A binder for the flagellar protein FliJ from Hyphomonadaceae had to solve a problem of mixed chemistry. The site was a largely helical surface where aliphatic and aromatic side chains lay among charged and polar ones. Covering such greasy groups is generally favorable, but burying their polar neighbors without a partner carries a cost.

The target sequence was: MAQKGPPLQKLVALKRQRAEQDLLSVQQELTALKTDLQRLEADLAALNGEAGGIESHILSYEHGYAQRQTFAIQACRAKIAEKEAEFVAAREALKRAFDSEQRLRRESGRP

The starting design, a minibinder of 86 residues, was: SNGVMERLKLKNPEEVLFFTVFLILYVERQRKKAAGDPEKTKKYDDILEELRKIEKFIEENGDKITDEQIKEFHEQFKELVKLLAQ

The predicted pose of the binder on its target:
Amino acid sequence: MAQKGPPLQKLVALKRQRAEQDLLSVQQELTALKTDLQRLEADLAALNGEAGGIESHILSYEHGYAQRQTFAIQACRAKIAEKEAEFVAAREALKRAFDSEQRLRRESGRP
Amino acid sequence: SNGVMERLKLKNPEEVLFFTVFLILYVERQRKKAAGDPEKTKKYDDILEELRKIEKFIEENGDKITDEQIKEFHEQFKELVKLLAQ
Repeated sequence: MAQKGPPLQKLVALKRQRAEQDLLSVQQELTALKTDLQRLEADLAALNGEAGGIESHILSYEHGYAQRQTFAIQACRAKIAEKEAEFVAAREALKRAFDSEQRLRRESGRP
Repeated sequence: SNGVMERLKLKNPEEVLFFTVFLILYVERQRKKAAGDPEKTKKYDDILEELRKIEKFIEENGDKITDEQIKEFHEQFKELVKLLAQ
């Protein structure tokens, strides 16, 4: 039957759409960060090849090659952890917006 | 031998942390290559457990870490590197 007035229903739908867009944005950022991490890890692994043992890897670290890559990897992992927390928050925000929209639909017009 | 570890200078907690992370990344790669060998997998898991404890300790205690503790971590790294070189 009749739902609550069009302005309120439209506002709640727009808030849900915003929450969906925010979630997609965080997911895209996570994907980009994970791709960057994969490249950084591959670059570090390649510095001494498969034949290099721990001592040659430490030598590369001492000369600065591996230190720079290790810093970049740690920074990237930290950004991923931060974005994963944002993903959880964005998912919860979407759930709340969806629940609010569904509640309004039930109160305005029941199937 | 241990020549590279003797030359490696770790002056502050940040440098200890970065070297810890470097070793974790190395051991994780070795563990992956050793898939299907339970003895090597256990060795690498034991080493990773120790490295992650060091990492957590530094992250929790950064500005409180003493020069003596830094020396202790350096000695611990020497032992872990010996195990990794086997």

All structures and effects reported here came from computational prediction rather than measurement. The binder met the target mainly through its first helix, assisted by its N-terminal loop and third helix. Each trial was built on, and compared with, the best design so far, called the reference. Replacements always refer to binder residues.

In trial 1, Arg29→Glu gave a better predicted binder. Arg29, in the first helix, had rested against target Ala45, whereas glutamate touched both Ala45 and Asn48. Nearby, binder Tyr26 gained contact with Asn48, and binder Gln30 and Lys33 formed hydrogen bonds to the target backbone at Asn48 and Gly49. Binder Met5 and Leu8 lost their contacts with target Ile58 and Tyr61, respectively. Glutamate formed no salt bridge, so the shorter side chain may simply have let this end of the helix settle closer. The variant became the reference.

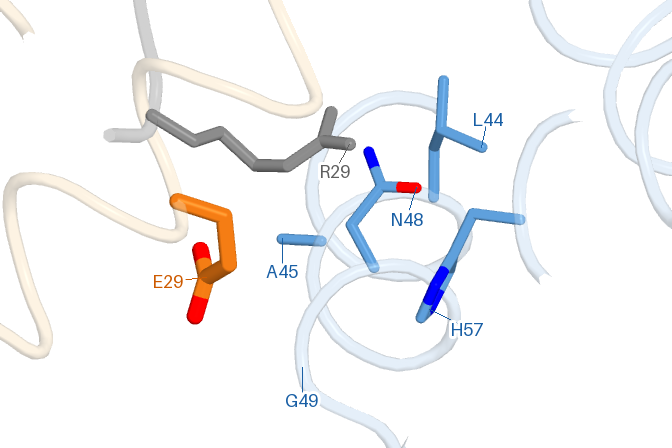
Arg29→Glu near target Ala45, Asn48 and Gly49, with the old side chain in gray, the new one in orange and target residues in blue. Each close-up shows one of several predicted models, with close polar atoms joined by dashes; the discussion ignores those that don't recur across predictions.

Trial 2, Phe18→Leu, brought a predicted gain. Earlier in the same helix, phenylalanine had lain against target Phe71 and Gln74. Leucine gave up Gln74, kept Phe71 and added Tyr61, Gln67 and Thr70. A compact, flexible hydrocarbon apparently fitted among these residues better than a rigid ring. Leu18 was carried forward with Glu29.

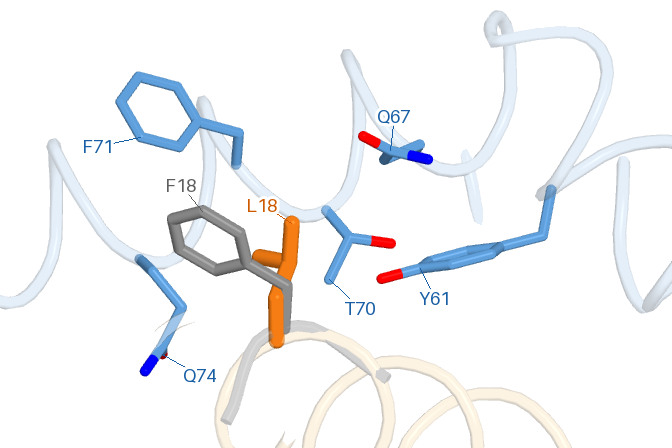
Phe18→Leu among target Tyr61, Gln67, Thr70, Phe71 and Gln74.

In trial 3, Ser1→Glu was predicted to be harmless. Both residues only grazed target Glu55, probably too lightly for the added negative charge to matter. The reference stood.

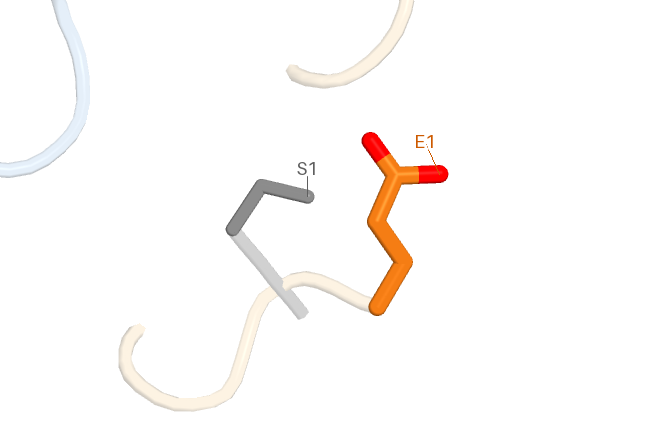
Ser1→Glu, with the old binder overlaid on the new pose and no target residue near enough to draw.

With Leu18→Asp in trial 4, the modelled interaction got weaker. Of leucine's partners, target Tyr61, Gln67, Thr70 and Phe71, aspartate retained only Phe71. A short carboxylate covers little nonpolar surface and is costly to remove from water, which suggested that leucine's greasy character mattered as well as its size. Leucine stayed.

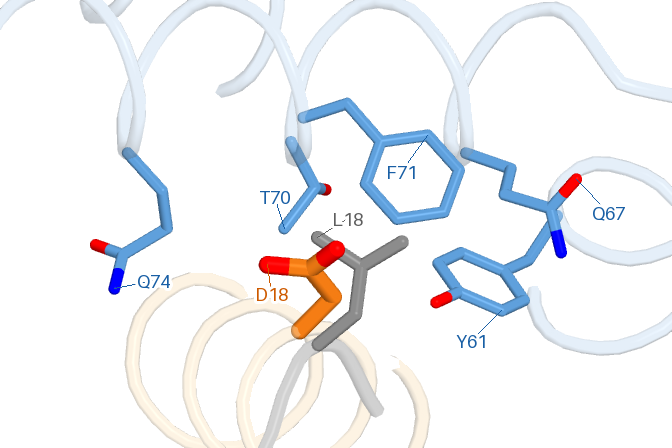
Leu18→Asp beside target Tyr61, Gln67, Thr70 and Phe71.

Ser1→Lys, in trial 5, was computed to be neutral and was not kept. Despite its opposite charge, lysine made no lasting contact with target Glu55, which serine had brushed. Binder Leu8 also lost a contact with target Glu62, at no evident cost.

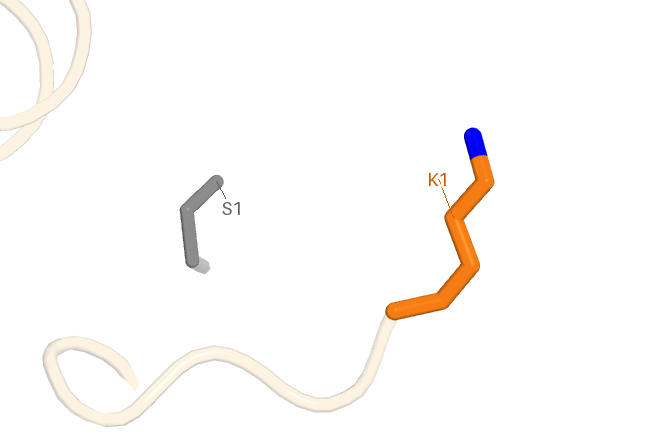
Ser1→Lys, with the old binder superimposed on the new pose and no target residue within drawing range.

Trial 6, Ser1→Tyr, left predicted binding about the same, and serine remained. The ring only skimmed target Glu55, as serine had, and the contact between binder Leu8 and target Glu62 again disappeared. The chain end seemed to offer a ring nothing to cover.

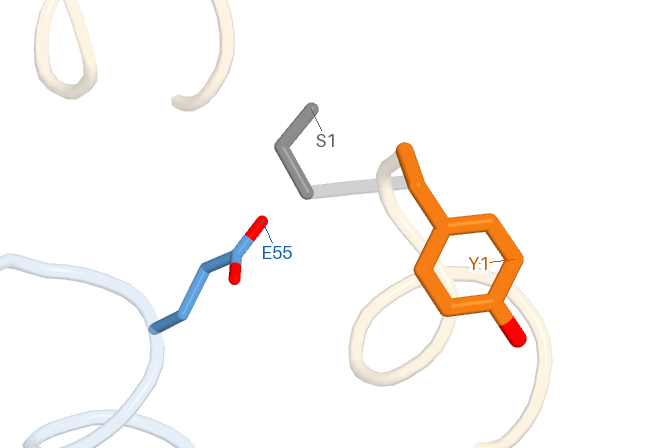
Ser1→Tyr near target Glu55.

In trial 7, Phe22→Leu caused a large predicted loss and was discarded. Phe22 had sat in the middle of the first helix, surrounded by target His57, Ile58, Tyr61 and Ala66. With leucine, the binder could not be placed reliably, so no new contacts could be assigned. The same exchange that suited position 18 presumably removed a broad, flat surface needed here.

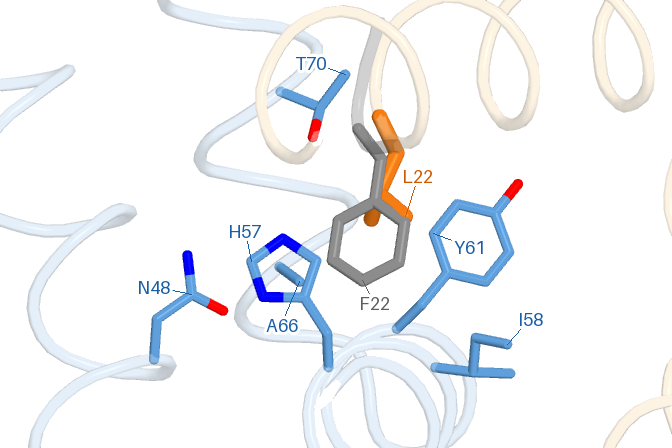
Phe22→Leu with target His57, Ile58, Tyr61 and Ala66.

Val4→Ala made no appreciable predicted difference in trial 8. Like valine, alanine lay against target Glu55, Ile58 and Leu59, and this loop position gained a backbone hydrogen bond to Glu55. Either that bond offset the smaller side chain or bulk mattered little there. The reference kept valine.

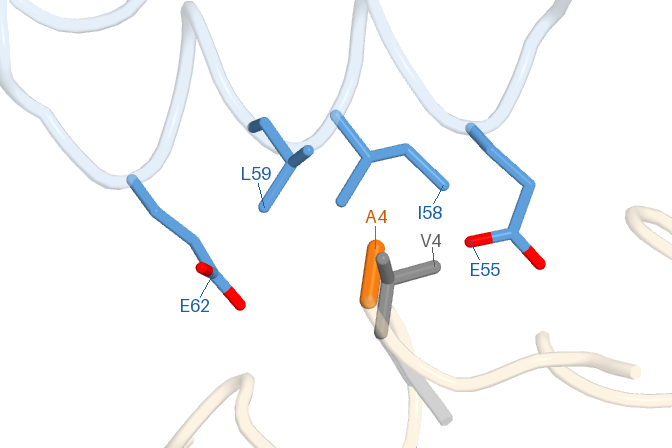
Val4→Ala against target Glu55, Ile58 and Leu59.

Trial 9 combined Val4→Ile/Glu15→Asp, which was computed to be neutral. Isoleucine met the same target residues as valine, while aspartate, like glutamate, stayed at the fringe of target Tyr61. Binder Leu8 lost target Glu62. Both replacements preserved the original chemistry, and neither was adopted.

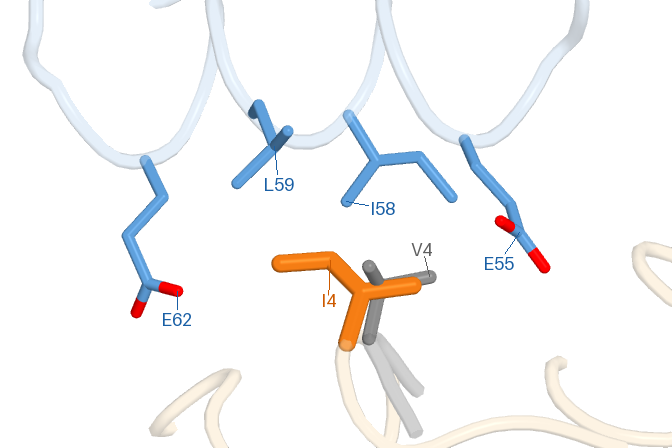
Val4→Ile beside target Glu55, Ile58, Leu59 and Glu62.

For Asn2→Lys in trial 10, the modelled interaction held level. Asparagine had lightly touched target Glu55, and lysine found no stable partner. Binder Arg7 gained a salt bridge to target Glu62 as binder Leu8 lost contact with that residue. An exposed ion pair competes with water, which may explain the lack of benefit. The reference was unchanged.

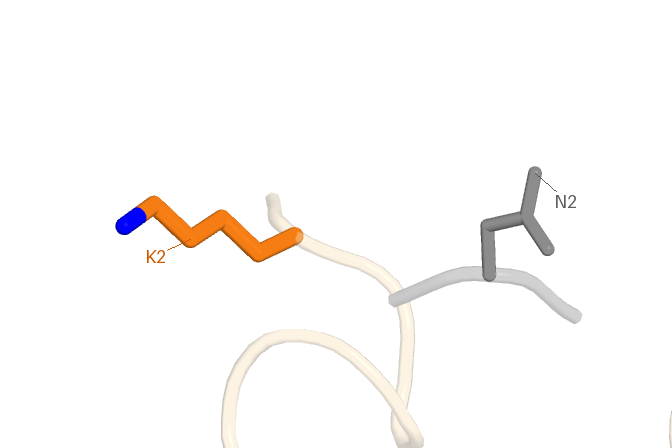
Asn2→Lys, with the old binder laid over the new pose and no target residue close enough to show.

In trial 11, Lys33→His was predicted to be harmless but was not retained. Histidine lacked lysine's hydrogen bond to the backbone of target Gly49, and binder Leu8 parted from target Glu62. That hydrogen bond, at the edge of the site, apparently contributed little.

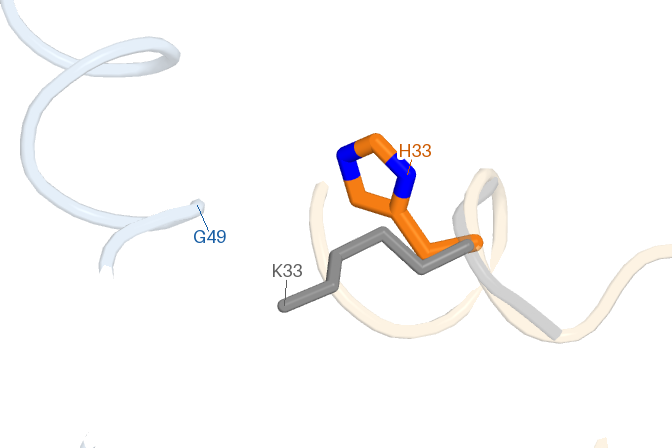
Lys33→His near target Gly49.

Leu25→Ile yielded a poorer predicted binder in trial 12. Both isomers contacted target Leu44 and Ile73 from the first helix, so the contacts did not explain the result. Isoleucine branches nearer the backbone and may have suited the helix or the local shape less well. Leucine was retained.

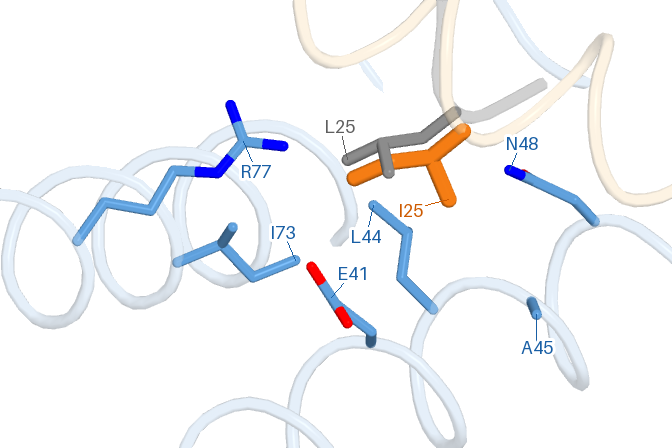
Leu25→Ile with target Leu44, Ile73 and their neighbors.

Trial 13, Ser1→Gly, produced neither a predicted gain nor a loss. Serine's glancing contact with target Glu55 became a backbone hydrogen bond, perhaps aided by glycine's flexibility. The position again appeared indifferent to its side chain, and the reference stood.

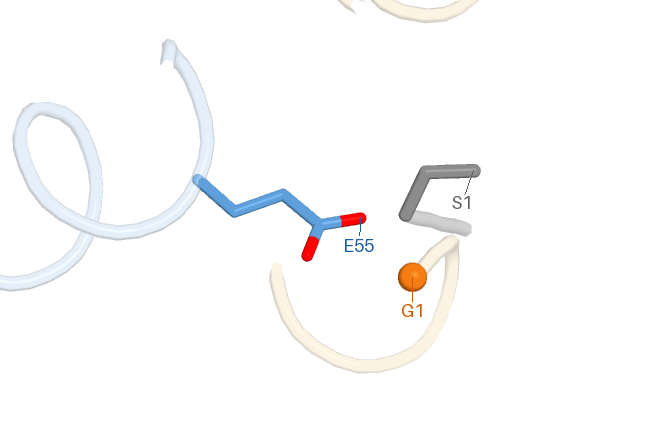
Ser1→Gly next to target Glu55.

In trial 14, Phe22→Val/Glu55→Leu was computed to be strongly unfavorable and was set aside. No dependable binding arrangement emerged to replace the one in which Phe22 met target His57, Ile58, Tyr61 and Ala66. The binder's own Glu55, in its second helix, had made no persistent target contact. Given trial 7, losing the ring was the likelier cause, although this pair could not separate the two effects.

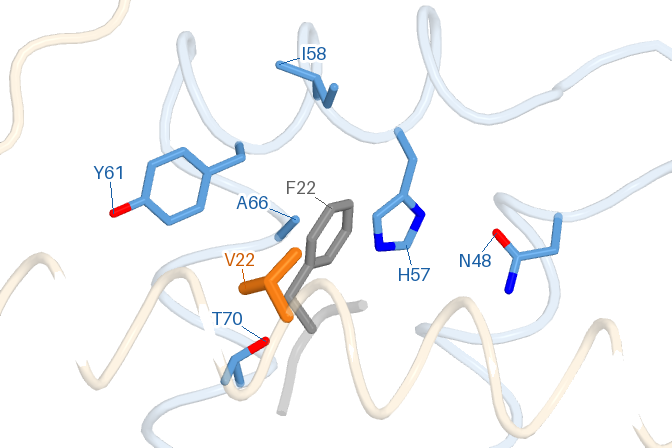
Phe22→Val with target His57, Ile58, Tyr61 and Ala66.

Glu55→Asp, in trial 15, left the modelled interaction essentially unaltered. Neither acid at this binder position engaged the target consistently, so shortening it had no contact to disturb. Glutamate remained.

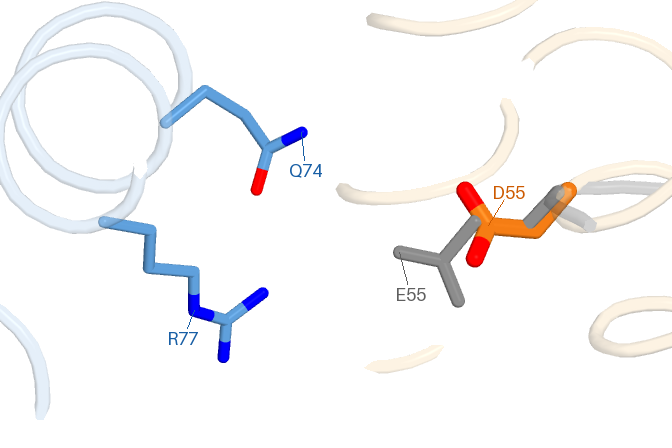
Binder Glu55→Asp, shown with target Gln74 and Arg77.

Trial 16 paired Phe22→Tyr/Tyr26→Trp, and the combination was predicted to be helpful. Tyr22 kept phenylalanine's contacts with target Tyr61 and Ala66, exchanged packing against His57 and Ile58 for Thr70, and formed a hydrogen bond to the His57 backbone. One turn along, Trp26 still covered target Asn48, Ile54 and His57, but traded a hydrogen bond to the Ile54 backbone for one to His57. Binder Leu18 lost target Tyr61. Rings bearing hydrogen-bonding groups plausibly suited this partly polar patch, though neither replacement could be credited alone. Both entered the reference.

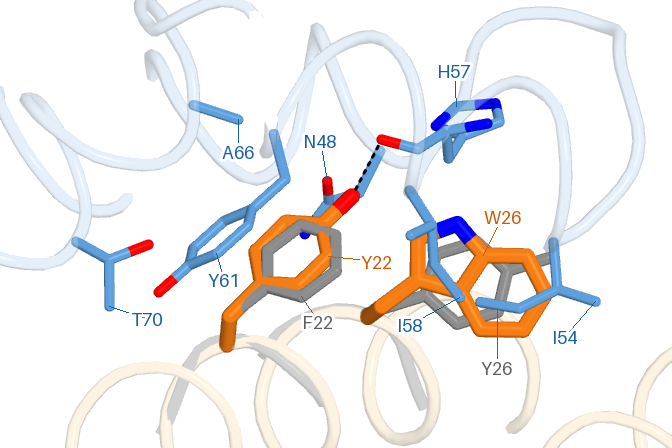
Phe22→Tyr/Tyr26→Trp around target Asn48, Ile54, His57, Tyr61, Ala66 and Thr70.

In trial 17, Val4→Ile/Glu68→Lys was computed to be neutral and was not kept. Isoleucine again reproduced valine's contacts with target Glu55, Ile58 and Leu59. Position 68, in the binder's third helix, had no regular target partner with either charge.

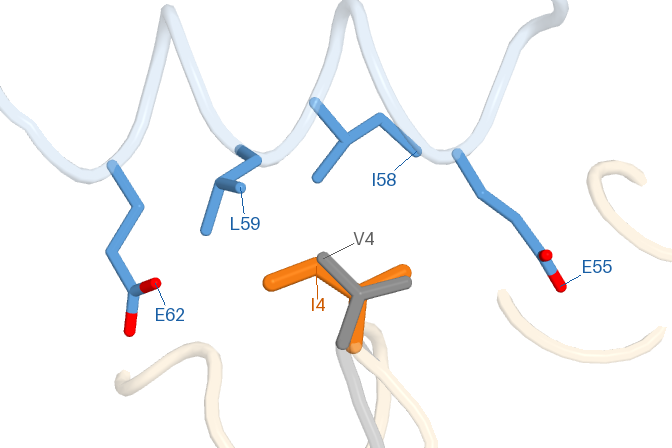
Val4→Ile against target Glu55, Ile58 and Leu59.

Asn2→Leu/Glu68→Lys, in trial 18, gave a comparable predicted binder, leaving the reference in place. Asn2 had no sustained target contact in this reference, leucine merely brushed target Glu55, and position 68 stayed uninvolved. Little new surface seemed to be buried.

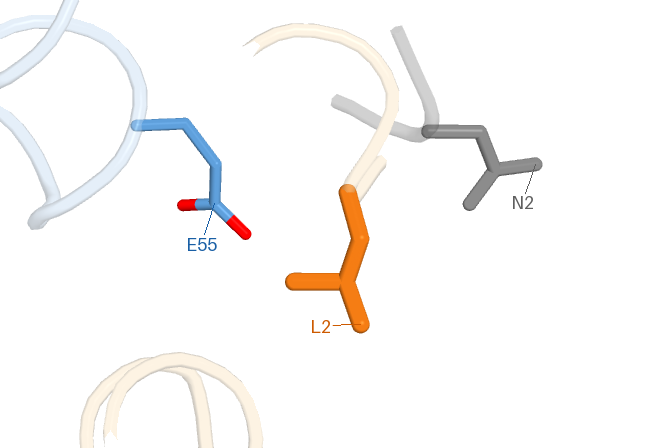
Asn2→Leu near target Glu55.

The best design overall was that of trial 16, carrying Phe18→Leu/Phe22→Tyr/Tyr26→Trp/Arg29→Glu. It was a far better predicted binder than the start, with a confidently modelled interface.

Its sequence was: SNGVMERLKLKNPEEVLLFTVYLILWVEEQRKKAAGDPEKTKKYDDILEELRKIEKFIEENGDKITDEQIKEFHEQFKELVKLLAQ

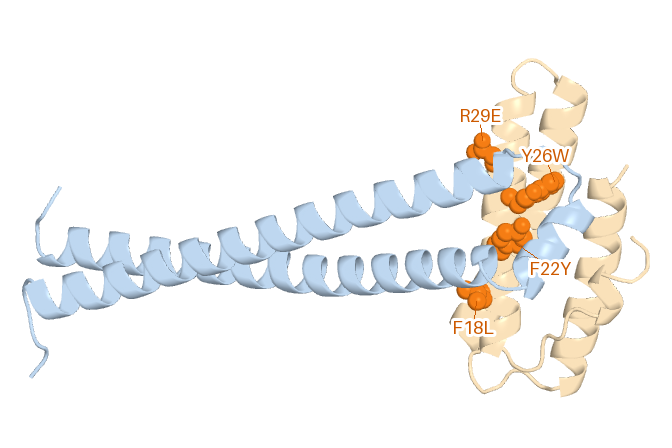
The final complex, with the target in pale blue, the binder in pale orange and side chains differing from the start as orange spheres.

The predictions favored an interface carried by one face of the binder's first helix. They called for an aromatic ring at position 22 beside target His57 and Tyr61, best as tyrosine paired with Trp26. They preferred leucine at 18 against target Thr70 and Phe71, leucine at 25 against Leu44, and glutamate over arginine at 29 near Ala45 and Asn48. Binder Phe19, Val21, Val81 and Leu84 supplied further nonpolar contacts but were never varied. Position 4 accepted small or branched hydrocarbons, while positions 1, 2, 15, 33 and 68, and the exchange of acids at 55, offered little predicted leverage. The changes to avoid, by these predictions, were aspartate at 18, isoleucine at 25 and, above all, a smaller aliphatic side chain in place of the ring at 22.